Side-chain swaps in a minibinder against B9 domain-containing protein 1

The target was B9 domain-containing protein 1 from Xenopus laevis.

Target sequence: MASGPSVFLLNVSGQIESAEFPEFDDLYCKYSFVYGHDWAPTSGIEEGISQITSKSQGGKQTLVWNFPVEITFKSTNPYGWPQIVISVYGPDVFGNDVVRGYGAVHLPFTPGRHTRTIPMFVPESSSRLQRFTSWFMGRRPEFTDPKVVAQGEGREVTRVRSQGCVTVSFNVVTKDLKKLGYNTGSSDFPSAQLMPQP

Starting minibinder: PSLIGPEEAVPIIVFLYYYYAMEYGYSPEGRRRIREQLRQAVRKFFPELSDERIEEFLDGLFELFENN

Computed backbone of the complex, before any changes:
């Protein structure tokens, strides 16, 4: 019915505040944004890598980064709403950096301040997963049937293990989202089924 | 230049499979939603892949997990 601008903006500023990993110390994180093809960043930083942080000598279990994140997106529809994907790394017993957890969350879609605690997981290793990954990395412009490589041993189960959590905070500002017919106060956002309200 | 190279991206996408599976479940509709979310991730981390190659990668990934 009513016609508004064809584009809306999503601005998110905040920080990857801290992590709790009971078994690990001396951690850093990387982040990246994943979003649908109708979305484009207009300003800010799409990827980052934090400093290494350590638990305090006073026995604290919290690893503090307070690493800033700021990005603005434009889009023509809410489908493909951006997510931040975080990976956490630290040294093993040999001193090599290994991943300690992965986590992800959609950027908040209601204006205002948000805090999220993101559970962090690693997949348990399996020979089929290793072969699939190696095949893809070794043949990347030329792979014709990854299903054959992935079908190694039949019912090998790939599992994830919880390793800890990461706390992030965001301040969200939107522009012209309601004028495109989307209700920002609805719990429909973004259920991955966001549709314009008639 | 990307801070997340190809060797890091594949394990991230594997994790995202589990993450989206926990959210959407394994019904036919759930699997379709998982696949769409993963497609976005593959496009982000491997922008050189054609849509056809992205779908082939996703086919292999789903085969890895659906036979368990």
């Amino acid at each position: 019915m009513a016609s508004g601008p064809s584009v809306f903006l999503l601005n998110v500023s905040g920080q990857i505040e801290s992590a709790e990993f009971p078994e690990f110390d001396d951690l850093y994180c990387k982040y990246s944004f994943v979003y649908g093809h109708d979305w484009a960043p207009t300003s800010g930083i799409e990827e980052g890598i934090s400093q290494i942080t350590s638990k305090s000598q006073g026995g604290k279990q919290t690893l503090v980064w307070n690493f800033p994140v700021e990005i603005t997106f434009k889009s023509t529809n809410p489908y493909g709403w951006p997510q931040i994907v975080i990976s956490v790394y630290g040294p093993d017993v040999f001193g090599n950096d290994v991943v300690r957890g992965y986590g992800a969350v959609h950027l908040p879609f209601t204006p205002g301040r948000h805090t999220r605690t993101i559970p962090m997981f690693v997949p348990e290793s399996s020979s089929r997963l290793q072969r699939f990954t190696s095949w893809f990395m070794g043949r990347r412009p030329e792979f014709t049937d990854p299903k054959v490589v992935a079908q190694g041993e039949g019912r090998e189960v790939t599992r994830v293990r919880s390793q800890g959590c990461v706390t992030v905070s965001f301040n969200v500002v939107t522009k012209d989202l309601k004028k495109l017919g989307y209700n920002t106060g609805s719990s429909d956002f973004p259920s991955a089924q966001l549709m314009p309200q008639p | 230049p990307s801070l997340i190279g190809p060797e890091e991206a594949v394990p991230i996408i594997v994790f995202l499979y589990y993450y989206y599976a926990m959210e959407y479940g394994y019904s036919p509709e759930g699997r379709r939603r998982i696949r769409e979310q993963l497609r976005q991730a593959v496009r982000k981390f491997f922008p050189e892949l054609s849509d056809e190659r992205i779908e082939e990668f996703l086919d292999g990934l789903f085969e890895l997990f659906e036979n368990n």

All structures and binding effects described here were computed, and none were measured.

1. V14W enlarged a valine in the binder's first helix that rested against target Leu129. The variant scored level with its parent, the starting design, and was not kept. The tryptophan reached target Arg128 and Phe132 as well, but the binder shifted and its Leu16 left target Val85. Losses elsewhere may have cancelled the local gain.

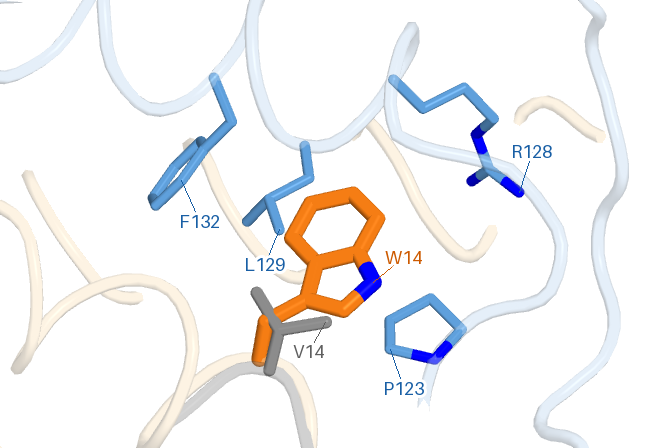
V14W beside target Pro123, Arg128, Leu129 and Phe132, with the old side chain in gray, the new one in orange and target residues in blue. Dashes in these pictures mark polar contacts in a single prediction; some don't hold up in repeat predictions, and the text doesn't count them.

2. R43Q/L64D changed a helix 2 arginine that grazed target His37 and a helix 3 leucine that lay against target Arg128, Leu129 and Ala150, with a backbone hydrogen bond to Arg128. The pair was predicted to be harmless, and the parent stayed. In a shifted pose, binder Gln43 had no steady partner, while Asp64 touched target Phe132. The leucine's contacts appeared replaceable, perhaps because binder Pro11 picked up target Leu129.

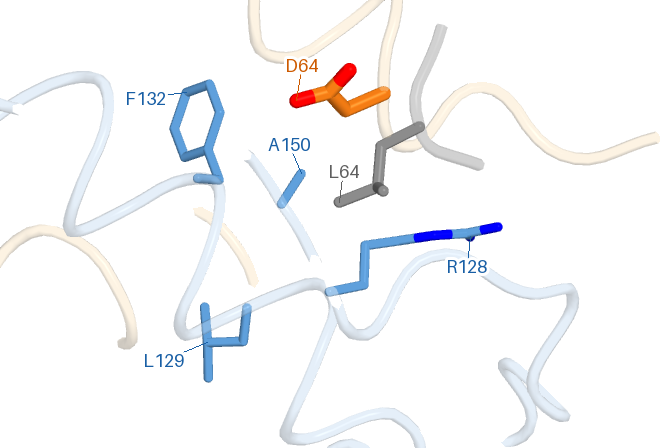
L64D with target Arg128, Leu129, Phe132 and Ala150.

3. G60D put an acid in place of a helix 3 glycine that only brushed target Phe132, Pro146, Lys147 and Ala150. The predicted effect was neutral, so the swap was dropped. The aspartate met target Trp135, but the binder moved and its Tyr18 lost hydrogen bonds to the backbone of target Thr158 and Arg159. This looked like an even trade of contacts.

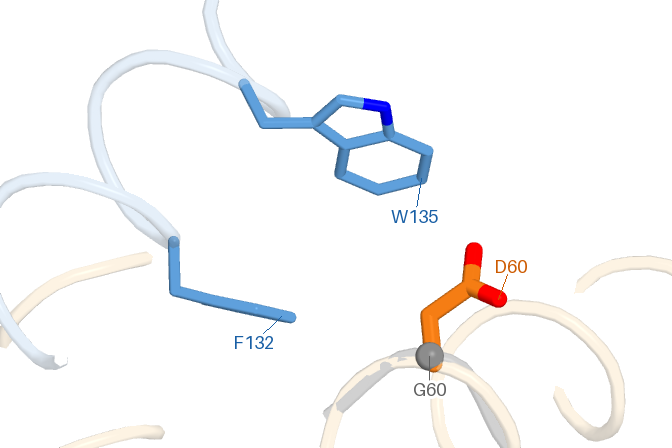
G60D near target Phe132 and Trp135, with the old binder laid onto the new pose.

4. Y18F/G60M combined a methionine at that glycine with removal of the hydroxyl from binder Tyr18. This helix 1 tyrosine had lain along target Thr158, Arg159 and Val160, hydrogen bonding to the backbone of the first two. The variant was predicted to bind about as well as the parent and was set aside. The phenylalanine still touched target Thr158 and Val160, and the methionine reached target Phe132, Pro146 and Ala150. Either the hydrogen bonds were worth little, or the added nonpolar contact made up for them.

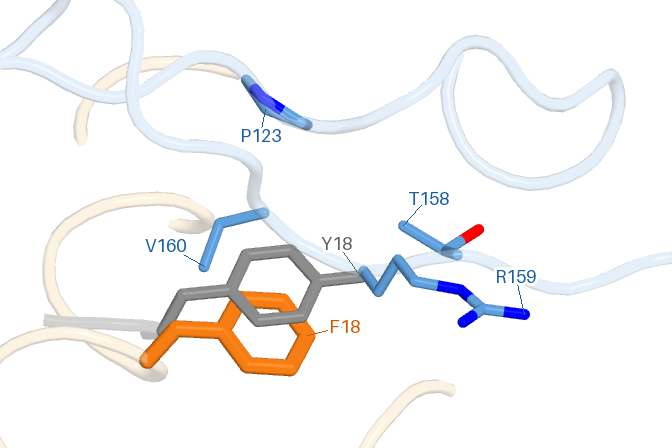
Y18F among target Pro123, Thr158, Arg159 and Val160.

5. V10I/N68Y altered a helix 1 valine that sat on target Thr133 and Phe136, along with the binder's terminal asparagine, which touched target Val157. This variant scored slightly above the parent and replaced it. The isoleucine kept the valine's partners and added target Phe132 and Met137, whereas the tyrosine found no lasting contact. An extra carbon plausibly filled this greasy patch better, though the pair alone could not establish which swap mattered.

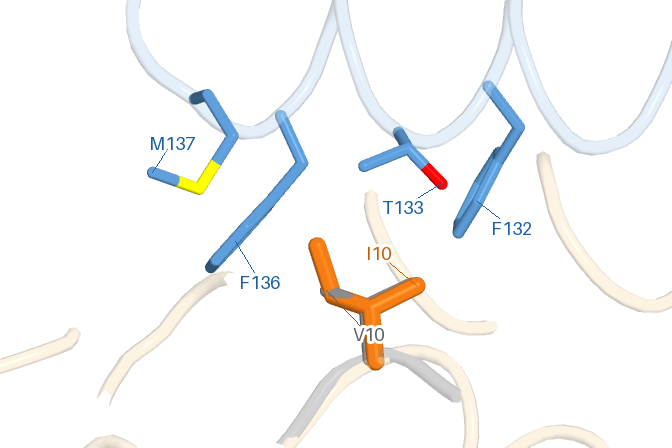
V10I against target Phe132, Thr133, Phe136 and Met137.

6. Y68N restored the binder's original last residue, removing a tyrosine that had no steady hold on the target. Predicted binding was essentially unchanged, and the parent kept Tyr68. The asparagine made no stable contact either. Because this variant carried V10I alone, it pointed to binder Ile10 as the likelier source of the earlier small gain.

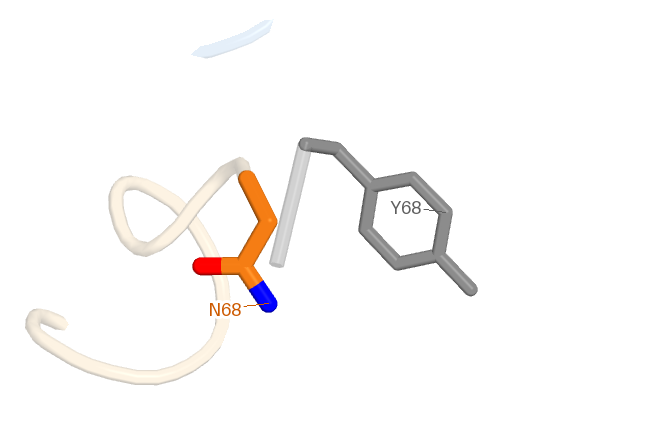
Y68N with the old binder laid onto the new pose and no target residue close enough to draw.

7. I10V/K44H/G60D shortened the isoleucine on the target's Phe132 to Met137 patch and changed the glycine that skimmed target Phe132. It also replaced a helix 2 lysine that lay on target Phe33 and Val34 and formed a salt bridge with Glu46. The predicted effect was negative, and the parent stood. The pose shifted, leaving binder Val10 and Asp60 without steady partners. The histidine hydrogen bonded to target Ser32 and the Phe33 backbone and still touched Val34, but the salt bridge was gone. Losing that charge pair or the isoleucine's packing could each have contributed.

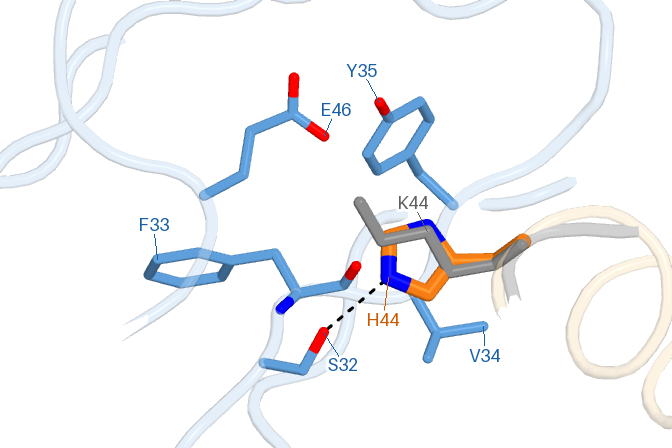
K44H near target Ser32, Phe33, Val34 and Glu46, with the old binder laid onto the new pose.

8. I12V trimmed one carbon from a helix 1 isoleucine in contact with target Tyr102. The variant was predicted to bind worse and was discarded. The valine still reached that tyrosine, but binder Leu3 lost its backbone hydrogen bond to target Lys30, and binder Ile10 came off target Phe136. The local contacts did not explain the drop, although the longer side chain may have helped seat the helix.

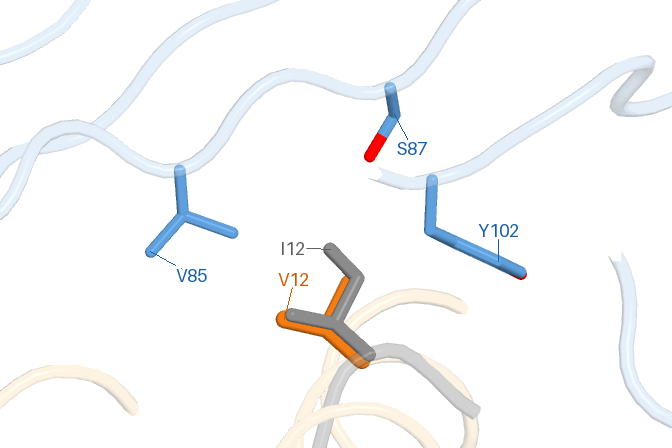
I12V with target Val85, Ser87 and Tyr102.

9. I10F/V14L enlarged two helix 1 residues, the isoleucine on target Phe132, Thr133, Phe136 and Met137 and the valine on target Leu129. Together they were predicted to be harmful, and neither was kept. Both new side chains had the same partners as before, while binder Leu16, Tyr18 and Phe46 lost target Val85, Val160 and Phe136, respectively. The added bulk may have disturbed the fit elsewhere. Since position 14 had earlier tolerated tryptophan, the phenylalanine was the stronger suspect, but it was never tested alone.

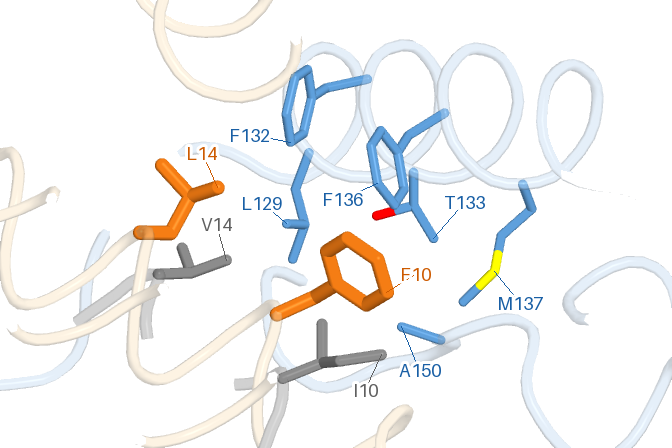
I10F/V14L facing target Leu129, Phe132, Thr133, Phe136 and Met137.

10. Y18Q exchanged the helix 1 tyrosine, which in this parent touched target Thr158 and Val160 without a hydrogen bond, for glutamine. The predicted effect was positive, and the variant became the parent. The glutamine retained both contacts and added a hydrogen bond to the backbone of target Thr158, with no changes elsewhere. A flexible amide may have suited this exposed backbone better than the tyrosine did, though the bond itself was not necessarily the cause.

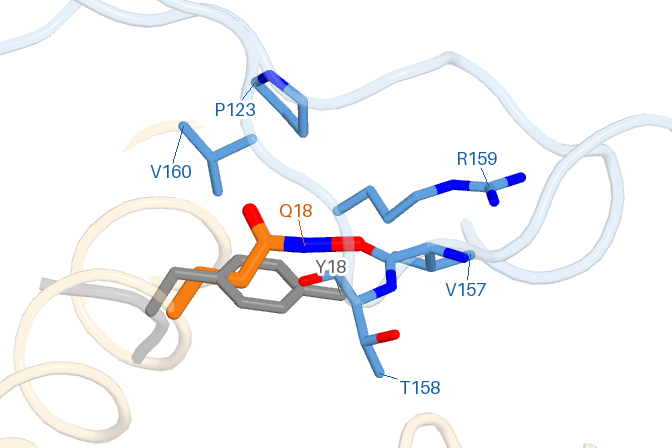
Y18Q alongside target Val157, Thr158, Arg159 and Val160.

11. P6M/A41F replaced a proline at the start of helix 1, which touched target Met137, and a helix 2 alanine set against target Val34. The variant scored far below the parent and was rejected. It could not be placed on the target with confidence, so there were no new contacts to interpret. A phenyl ring may have been too large for the alanine's space, or losing the proline may have altered the start of the helix.

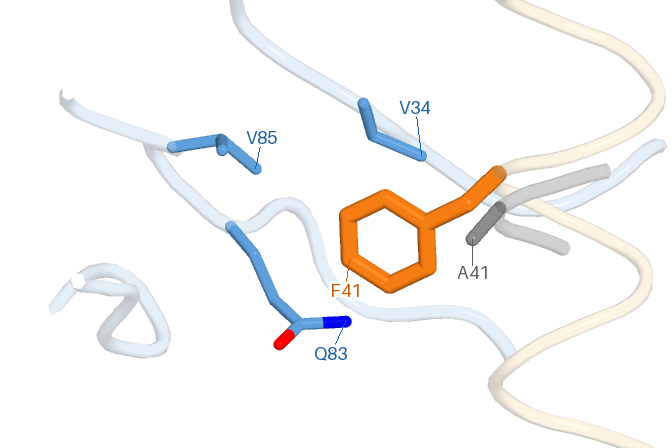
A41F with target Val34, Gln83 and Val85.

12. Y19E/K44Q/N67W changed a helix 1 tyrosine that touched target Ala104 and hydrogen bonded to its backbone, the lysine paired with target Glu46, and a tail asparagine with no regular partner. The combination scored about even with the parent and was not carried forward. In a shifted pose, binder Glu19 formed a salt bridge with target Arg159, binder Gln44 bonded to the backbone of target Tyr35, and binder Trp67 met target Glu156. These contacts may have offset the lost lysine salt bridge and the reduced packing along helix 1.

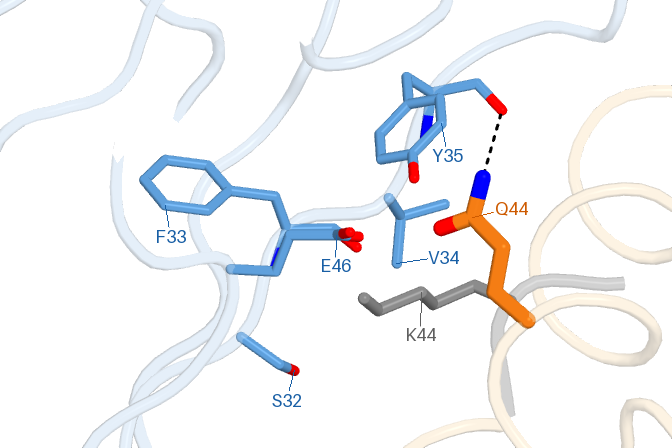
K44Q beside target Phe33, Val34, Tyr35 and Glu46.

13. E7A/Q40N/G60K made one swap in each helix. The glutamate had only grazed target Met137, the glutamine had rested on target Tyr35 and Gly36, and the glycine had marginal contact with target Phe132. The set was predicted to be helpful and became the new parent. The alanine and asparagine kept much the same contacts, while the lysine lay against target Phe132 and Trp135. Its long, positively charged side chain suited aromatic rings and offered a plausible explanation, but no variant separated it from the other two swaps.

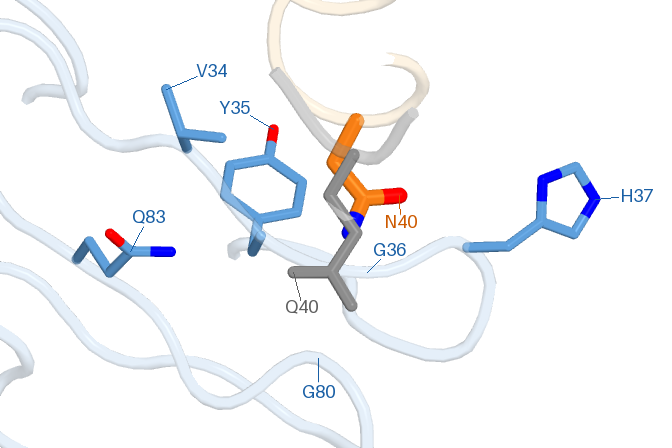
Q40N near target Val34, Tyr35, Gly36 and His37.

14. Y20R/Q37N/K44H replaced both binder residues that hydrogen bonded to target Gln83, Tyr20 in helix 1 and Gln37 in helix 2, plus the lysine bridging to target Glu46. The predicted effect was strongly negative, and the parent was retained. No reliable binding pose emerged. Changing these polar anchors together probably removed too much support on the target's strands, although the share of each swap remained unknown.

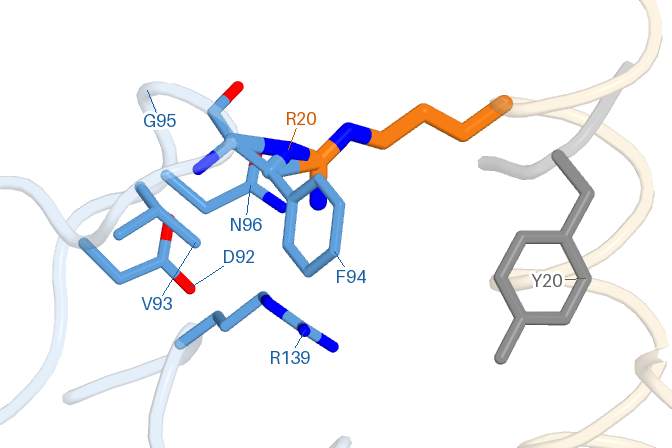
Y20R with target Asp92, Val93, Phe94 and Arg139, and the old binder laid onto the new pose.

15. Q18W put a large aromatic in place of the helix 1 glutamine, which by then touched only target Val160. The swap was predicted to be harmless but brought no gain, so the glutamine stayed. The tryptophan contacted target Phe121 as well as Val160, while binder Leu64 lost its backbone hydrogen bond to target Arg128. With such different side chains doing equally well, a hydrogen bond to target Thr158 seemed inessential.

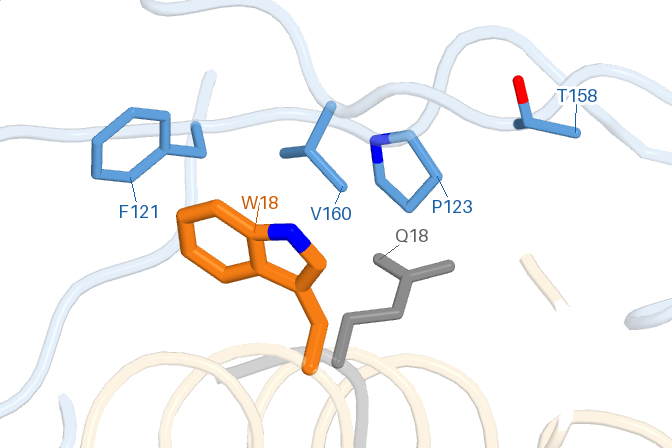
Q18W among target Phe121, Pro123, Thr158 and Val160.

The best design was variant 13, carrying E7A/V10I/Y18Q/Q40N/G60K/N68Y. It was predicted to bind far better than the starting design, with moderate confidence in its modelled interface.

Final sequence: PSLIGPAEAIPIIVFLYQYYAMEYGYSPEGRRRIREQLRNAVRKFFPELSDERIEEFLDKLFELFENY

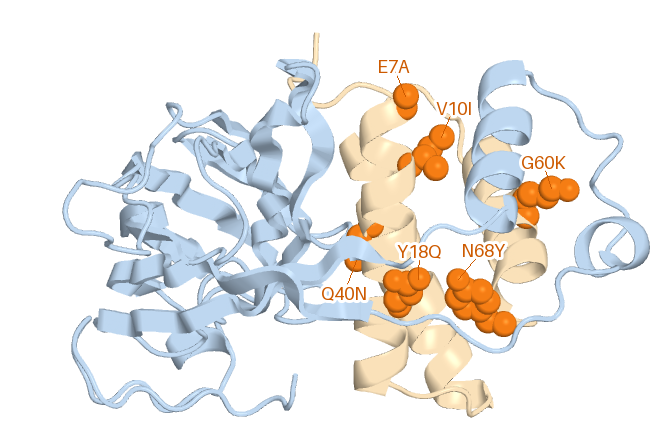
The final complex, with the target in pale blue, the binder in pale orange and side chains that differ from the start as orange spheres.

Overall, the predictions favored a binder that covered the target's nonpolar helical patch, around Leu129, Phe132, Trp135 and Phe136, while also holding its strands. On the patch, isoleucine looked the best size tried at binder position 10, supported by Val14, Phe57, Leu61 and Phe65. Lysine at binder position 60 was favored in company with Ala7 and Asn40. On the strands, binder Ile12 and Phe15 covered target Tyr102, and binder position 18 did better with glutamine than tyrosine, with tryptophan a comparable alternative. The best design also kept polar links from binder Glu8 to target Lys30, from binder Tyr20 and Gln37 to target Gln83, and from binder Lys44 to target Glu46, although one variant lost that last link without a net penalty.

The predictions argued against shortening binder Ile12, enlarging positions 10 and 14 together, or combining I10V with K44H and G60D. They most strongly disfavored replacing binder Pro6 while putting a bulky ring at Ala41, and changing binder Tyr20, Gln37 and Lys44 at once.